The binder covered a surface of the target, a virion structural protein, made mostly of β-strands. One largely hydrophobic strand offered its backbone for pairing, with acidic side chains near both ends and a mixture of nonpolar and charged residues on the strands nearby.

Target sequence: MANDFKNAHEQGITTIRDIYEAPVGKTTLLLELDVANVTTAIVSVTVTVTDSSNSDTSTHLVKKAPLPTGGTLQVVSGQKVILEAGDKVQVMATGTCDVVAAVLEDV

Starting binder, an 88-residue miniprotein: DKMRLYLFLEAEGSADRLLRVLEALIEASADDPEVKRAFEEGLRRAKERAREAREAGEKNPKYKEEFDLRVTEEQAERFLRAIREELS

In the starting model, the binder's first strand paired with that target strand, binder R4, Y6, F8 and E10 making backbone hydrogen bonds to target E105, V103, A101 and V99, respectively. The binder's third helix lay over target L31, E32, D34 and V100. All structures and outcomes here were computed, and no affinity was measured. Each mutation was made in the binder and judged against the working design, the best variant up to that point.

## Trial 1: E10F

Binder E10, on the first strand, formed a salt bridge with target R17 beside its backbone bond to V99. Replacing it with phenylalanine was predicted to be very harmful. The variant could not be placed reliably on the target. Loss of the salt bridge may have mattered in this background, but there were no contacts to confirm it.

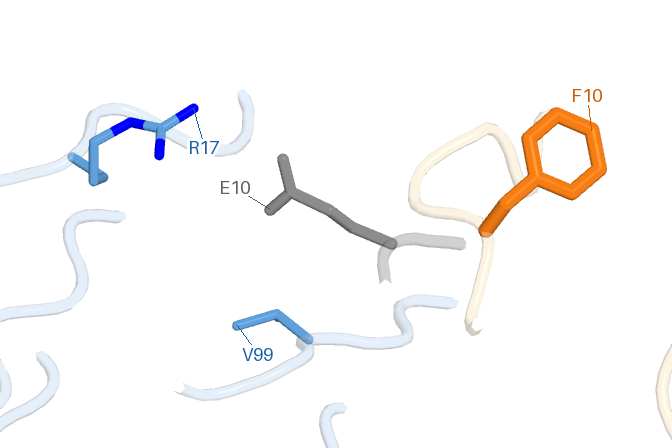
E10F beside target R17 and V99, with the old side chain gray, the new one orange and target residues blue. Only one of the repeated predictions is pictured each time, with dashes for its possible hydrogen bonds; the discussion ignores those that don't recur across predictions.

## Trial 2: E73Y

Tyrosine replaced E73, a residue of the binder's third helix that only grazed target K80. The calculation strongly disfavored the mutation and gave no dependable bound arrangement. A weak charge attraction may have been lost, although so marginal a contact hardly explained so large an effect.

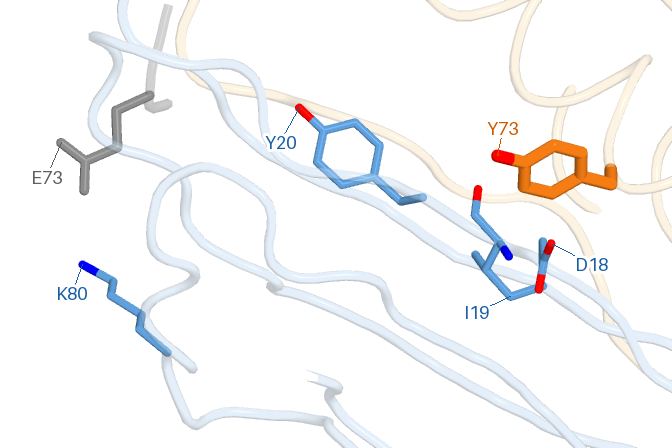
E73Y overlaid on the earlier design's pose, near target D18, I19, Y20 and K80.

## Trial 3: R4N

Near the start of the binder's first strand, R4 made a salt bridge with target E105 but also sat close to the positive charge of target K26. The asparagine variant was a better predicted binder and became the working design. N4 kept the backbone bond to E105 without the salt bridge. Relief from repulsion by K26 plausibly outweighed that loss.

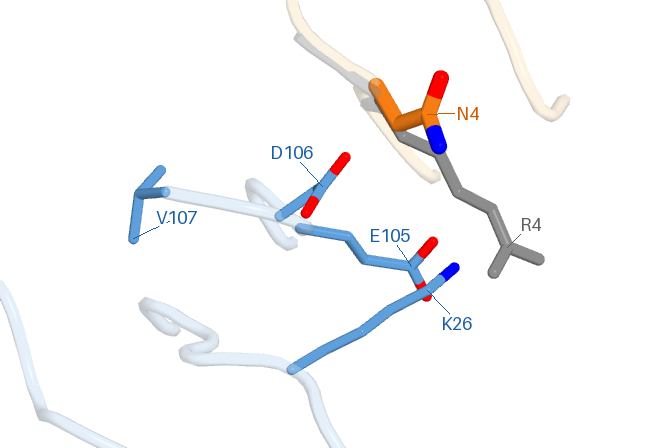
R4N with target K26, E105, D106 and V107.

## Trial 4: L80F

Binder L80, on the third helix, rested against target L31 and was changed to phenylalanine. The predicted effect was strongly negative, and no reliable complex emerged. Both side chains are hydrophobic, so the likelier problem was shape: a larger, rigid ring may not have fitted where the helix met the target.

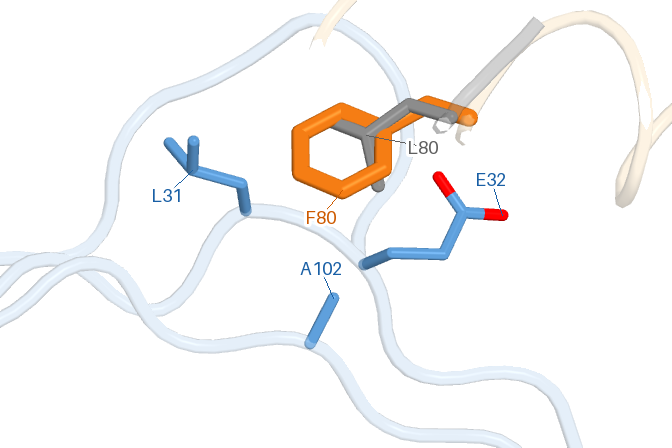
L80F with target L31, E32 and A102.

## Trial 5: L9R

Arginine took the place of L9, a binder strand residue lying against target V100. This variant was a far poorer predicted binder, with no well-defined position on the target. Burying a long, charged side chain against valine would probably cost hydration while offering little in return.

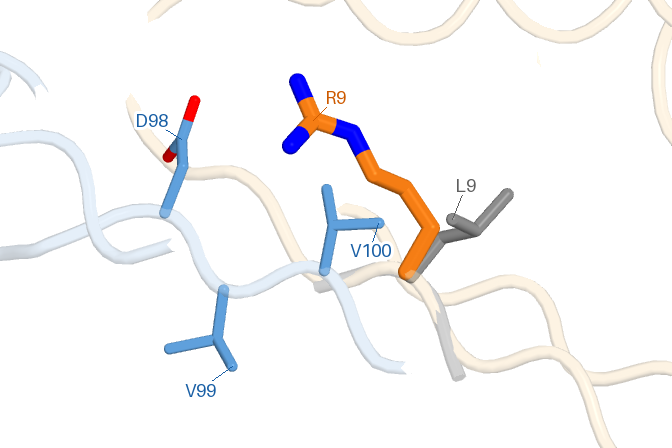
L9R alongside target D98, V99 and V100.

## Trial 6: Y6L

The ring of binder Y6 touched target Y20 and V103, while its backbone paired with V103. Leucine here was heavily disfavored by the calculation. The binder's placement became uncertain, perhaps because leucine gave up the broad aromatic contact and supplied no polar interaction in its place.

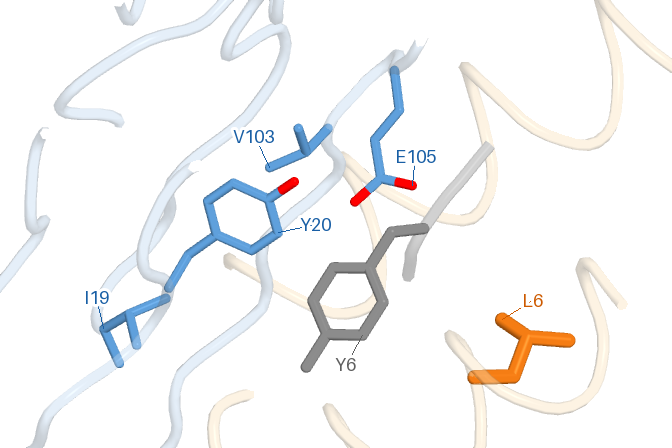
Y6L overlaid on the earlier design's pose, with target I19, Y20, V103 and E105.

## Trial 7: F8E

In the middle of the binder strand, F8 covered target I19, V99 and A101. Mutation to glutamate was predicted to be harmful. E8 retained the backbone bond to A101 and still touched I19, but its side chain no longer packed against V99 or A101. A carboxylate was probably a poor match for this nonpolar patch.

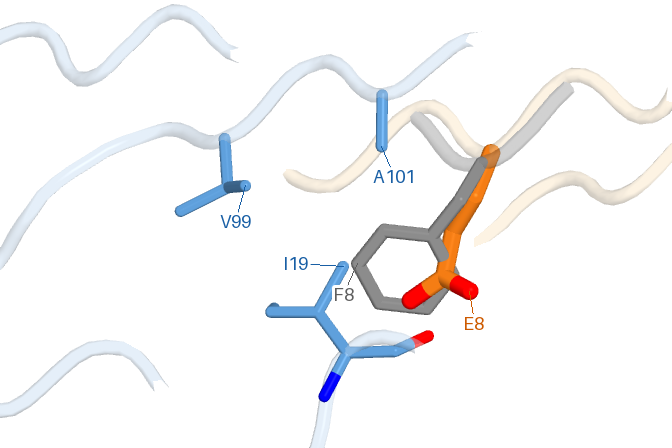
F8E with target I19, V99 and A101.

## Trial 8: L5Y

Binder L5, a strand residue in contact with target L104, was enlarged to tyrosine. The result was a poorer predicted binder. Y5 reached target A102 as well as L104, and binder L80 regained a contact with target E32. These added contacts did not account for the decline, and touching more of the target was no guarantee of a better fit.

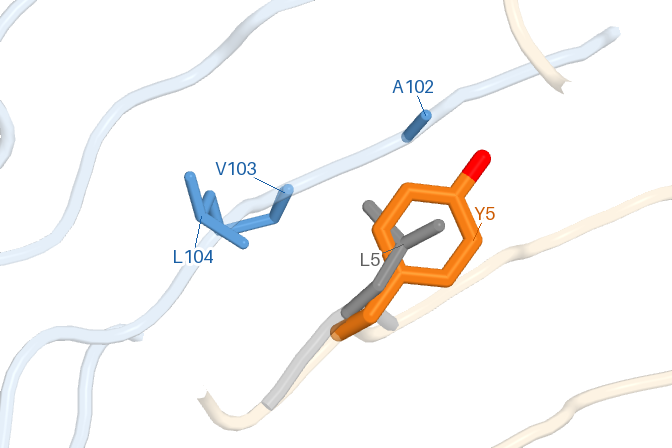
L5Y beside target A102, V103 and L104.

## Trial 9: L7E

Glutamate was substituted for L7, which sat against target A102 from the binder's first strand. The mutation had a large negative predicted effect and left no trustworthy model of the complex. As at binder position 9, the likely cause was a charge placed where a leucine had covered nonpolar surface.

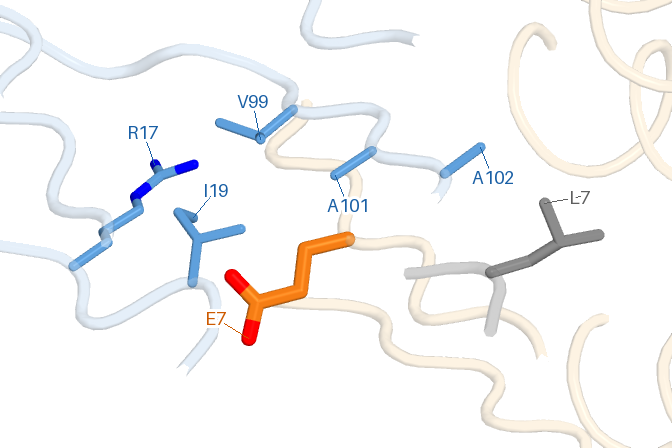
L7E overlaid on the earlier design's pose, with target R17, I19, V99, A101 and A102.

## Trial 10: R84T

From the third helix, binder R84 formed a salt bridge with target E32 and a hydrogen bond with target S77. Shortening it to threonine was disfavored by the calculation. T84 hydrogen-bonded to E32, and binder L87 picked up target V100, but the salt bridge and the S77 bond were gone. Arginine's charge and reach both seemed useful here.

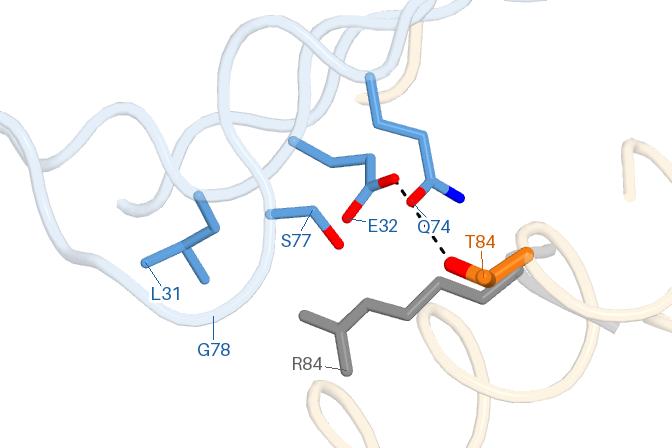
R84T among target L31, E32, Q74, S77 and G78.

## Trial 11: A11S

Binder A11, late in the first strand, made only slight contact with target D98. Serine was predicted to be harmless but no improvement, so the working design kept alanine. S11 formed a hydrogen bond to D98, which may have been worth little more than the bonds to water it replaced.

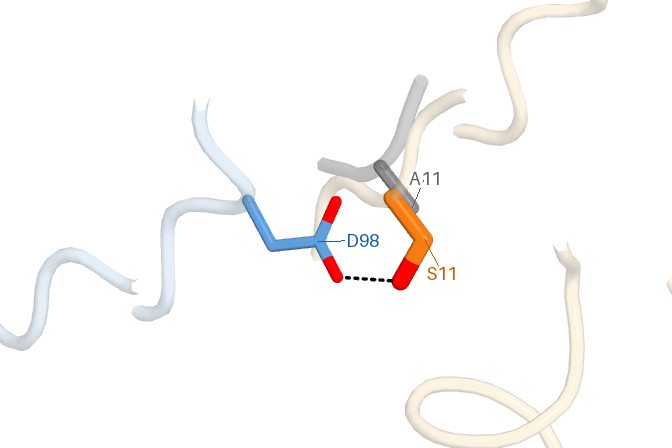
A11S next to target D98.

## Trial 12: Y6D

Aspartate replaced binder Y6, removing the ring that lay against target Y20 and V103. The predicted effect was negative. D6 preserved the backbone bond to V103 but brought its negative charge up against target E105, while binder F8 moved from target I19 and V99 to Y20. Charge repulsion and the lost ring contacts probably both contributed.

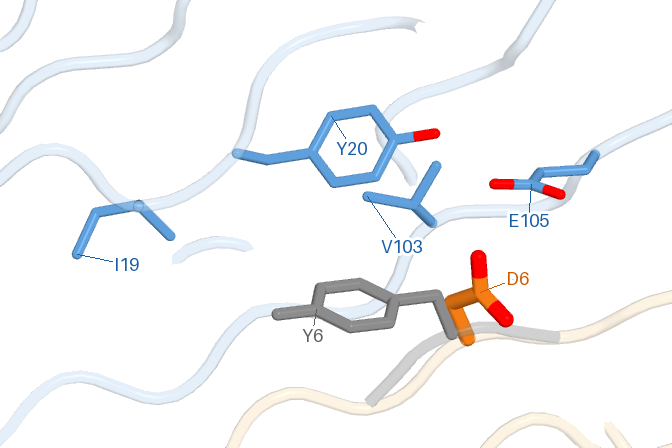
Y6D with target I19, Y20, V103 and E105.

## Trial 13: E10F

Phenylalanine again replaced binder E10, the salt-bridge partner of target R17, now in a design carrying R4N. The mutation was predicted to be helpful and joined the working design. F10 kept the backbone bond to target V99 and packed against both V99 and R17. Binder L87 also gained contact with target V100 and a backbone hydrogen bond to target T72.

A ring lying against valine and the long arginine side chain could plausibly repay a lost salt bridge. Yet the same mutation had been strongly disfavored in trial 1, and the backgrounds differed only by R4N. The contacts did not explain that dependence on a residue at the other end of the strand.

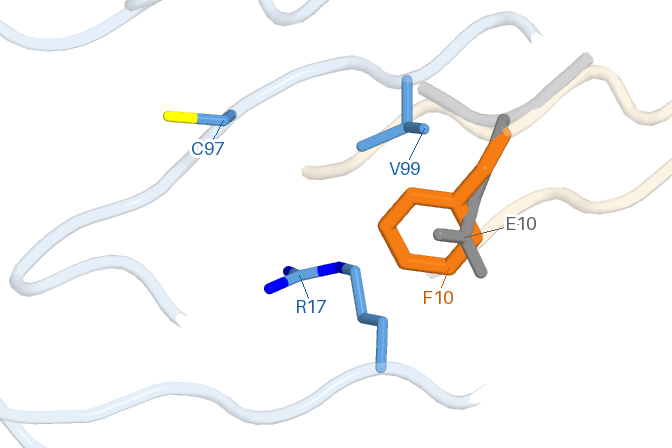
E10F with target R17, C97 and V99.

## Trial 14: Y6R

Binder Y6, still touching target Y20 and V103, was changed to arginine. The calculation favored this mutation, and it was carried forward. R6 held the backbone bond to V103 and formed a salt bridge with target E105, which had lost its arginine partner in trial 3. Binder F8 shifted from target I19 and V99 onto Y20, and binder F10 took over I19. The gain likely came from the new charge pair, with the two phenylalanines covering the nearby nonpolar surface.

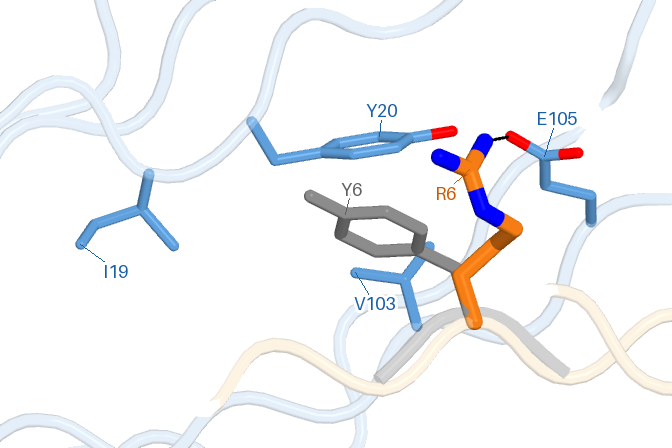
Y6R with target I19, Y20, V103 and E105.

## Trial 15: M3Y

At the beginning of the binder strand, M3 leaned on target L104. Tyrosine had an essentially neutral predicted effect and was not kept. Y3 touched the same leucine, and binder L87 added packing against target T72. This end position appeared able to accept either large side chain.

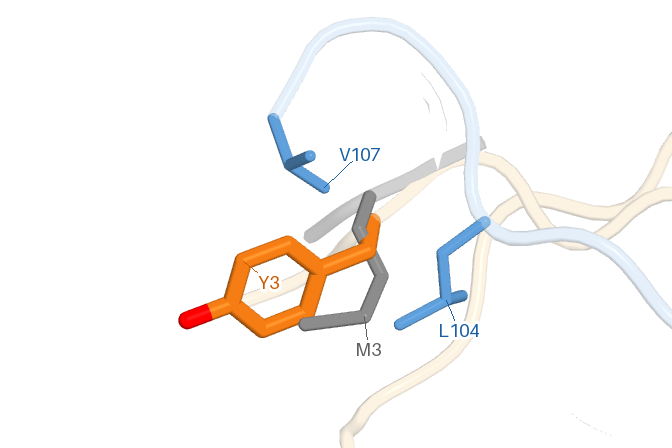
M3Y near target L104 and V107.

## Trial 16: R6E

This mutation reversed the charge of binder R6, which was paired with target E105. It produced a much poorer predicted binder. E6 still made the backbone bond to target V103 and still lay against E105, but attraction had become repulsion. Together with Y6D, this suggested that E105 made the site unsuitable for an acidic side chain.

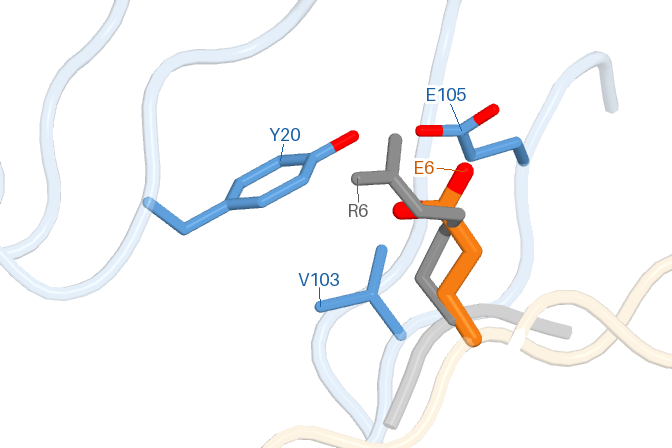
R6E with target Y20, V103 and E105.

## Trial 17: N4L

Leucine replaced binder N4, which touched target E105 and paired with its backbone. The change was predicted to be severely harmful. The binder shifted on the target, leaving L4 only brushing target V103. Distant contacts also disappeared: binder F10 with target R17, binder E12 with target T96, and the salt bridge from binder R17 to target D98. A nonpolar residue may have been unable to hold this end of the strand in its charged surroundings.

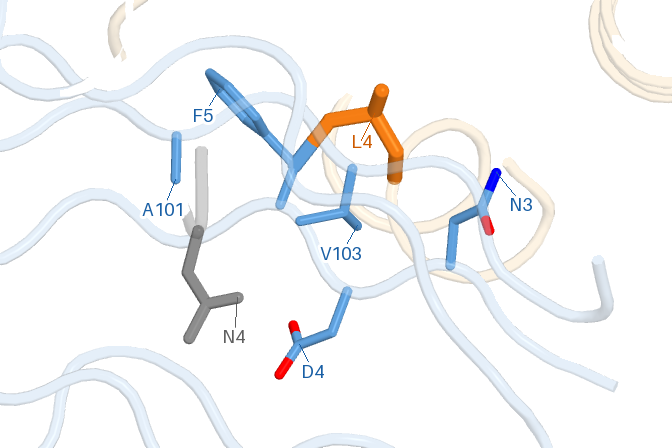
N4L with the earlier binder overlaid on the variant's pose, near target N3, D4, F5, A101 and V103.

## Trial 18: F8L

Binder F8, by now resting on target Y20 and A101, was reduced to leucine. The calculation neither favored nor disfavored the mutation, and phenylalanine stayed. L8 lost Y20 but kept both its packing and its backbone bond with A101. Set beside F8E, which was tried in an earlier background, this suggested that nonpolar character mattered more here than an aromatic ring.

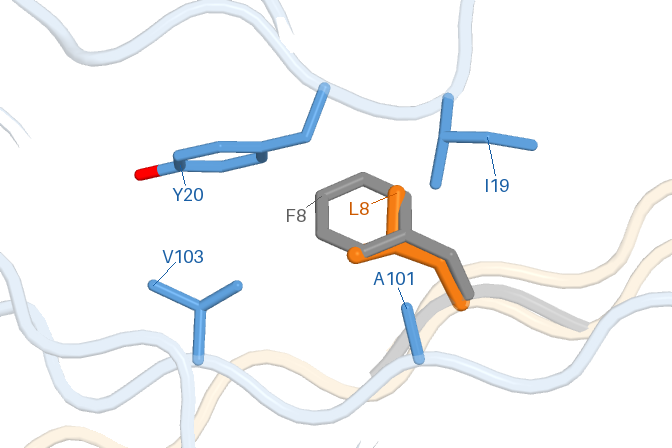
F8L with target I19, Y20, A101 and V103.

## Trial 19: L87M

Near the end of the third helix, binder L87 lay against target D34 and V100. Methionine had a positive predicted effect and entered the working design. M87 kept both contacts and made a backbone hydrogen bond to target T72. Its flexible, unbranched side chain may have let the helix end settle better, although leucine had made that bond in trial 13, so the bond alone was a weak explanation.

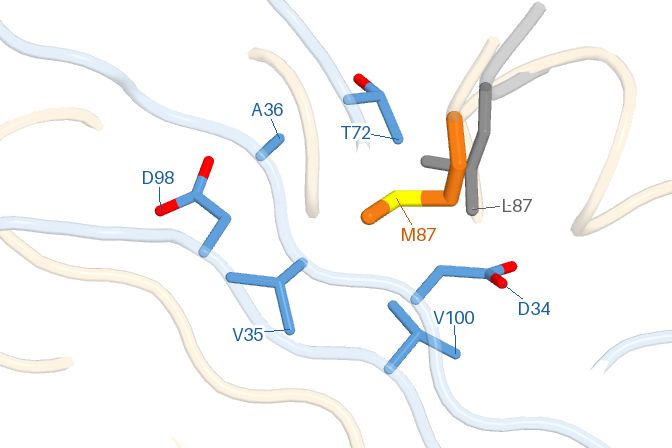
L87M among target D34, V35, A36, T72, D98 and V100.

## What the predictions favored

The best design carried R4N/Y6R/E10F/L87M. It was a far better predicted binder than the start, and its interface was modelled with confidence.

Final sequence: DKMNLRLFLFAEGSADRLLRVLEALIEASADDPEVKRAFEEGLRRAKERAREAREAGEKNPKYKEEFDLRVTEEQAERFLRAIREEMS

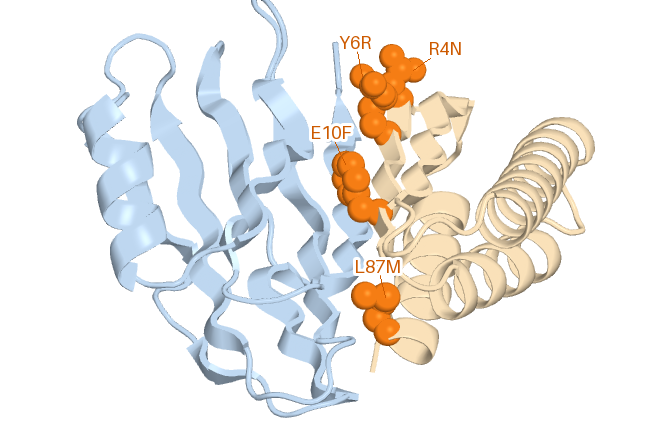
The whole final complex, with the target pale blue, the binder pale orange and side chains that differ from the start as orange spheres.

The predictions favored a binder strand whose positions 4, 6, 8 and 10 paired with the backbone of target E105, V103, A101 and V99. Binder position 4 did best with a small, neutral, polar asparagine, and position 6 with an arginine that could reach target E105. Position 8 suited a hydrophobic residue, either phenylalanine or leucine. Position 10 benefited from phenylalanine against target R17, I19 and V99, though the mutation was favored only once binder N4 was present, so a result in one background did not always carry to another.

On the strand's other face, the calculation preferred to keep leucines at binder positions 5, 7 and 9. On the third helix it favored leucine at 80 against target L31, arginine at 84 for target E32 and S77, and methionine at 87 over target D34 and V100. Binder E12, R17 and I83 also contacted the target but were never varied, while positions 3 and 11 each tolerated a substitution without benefit.

The changes to avoid, according to the predictions, were charges at binder positions 7, 8 and 9, an acid or leucine at 6, leucine at 4, aromatic bulk at 5, 73 or 80, and a short neutral residue in place of the arginine at 84.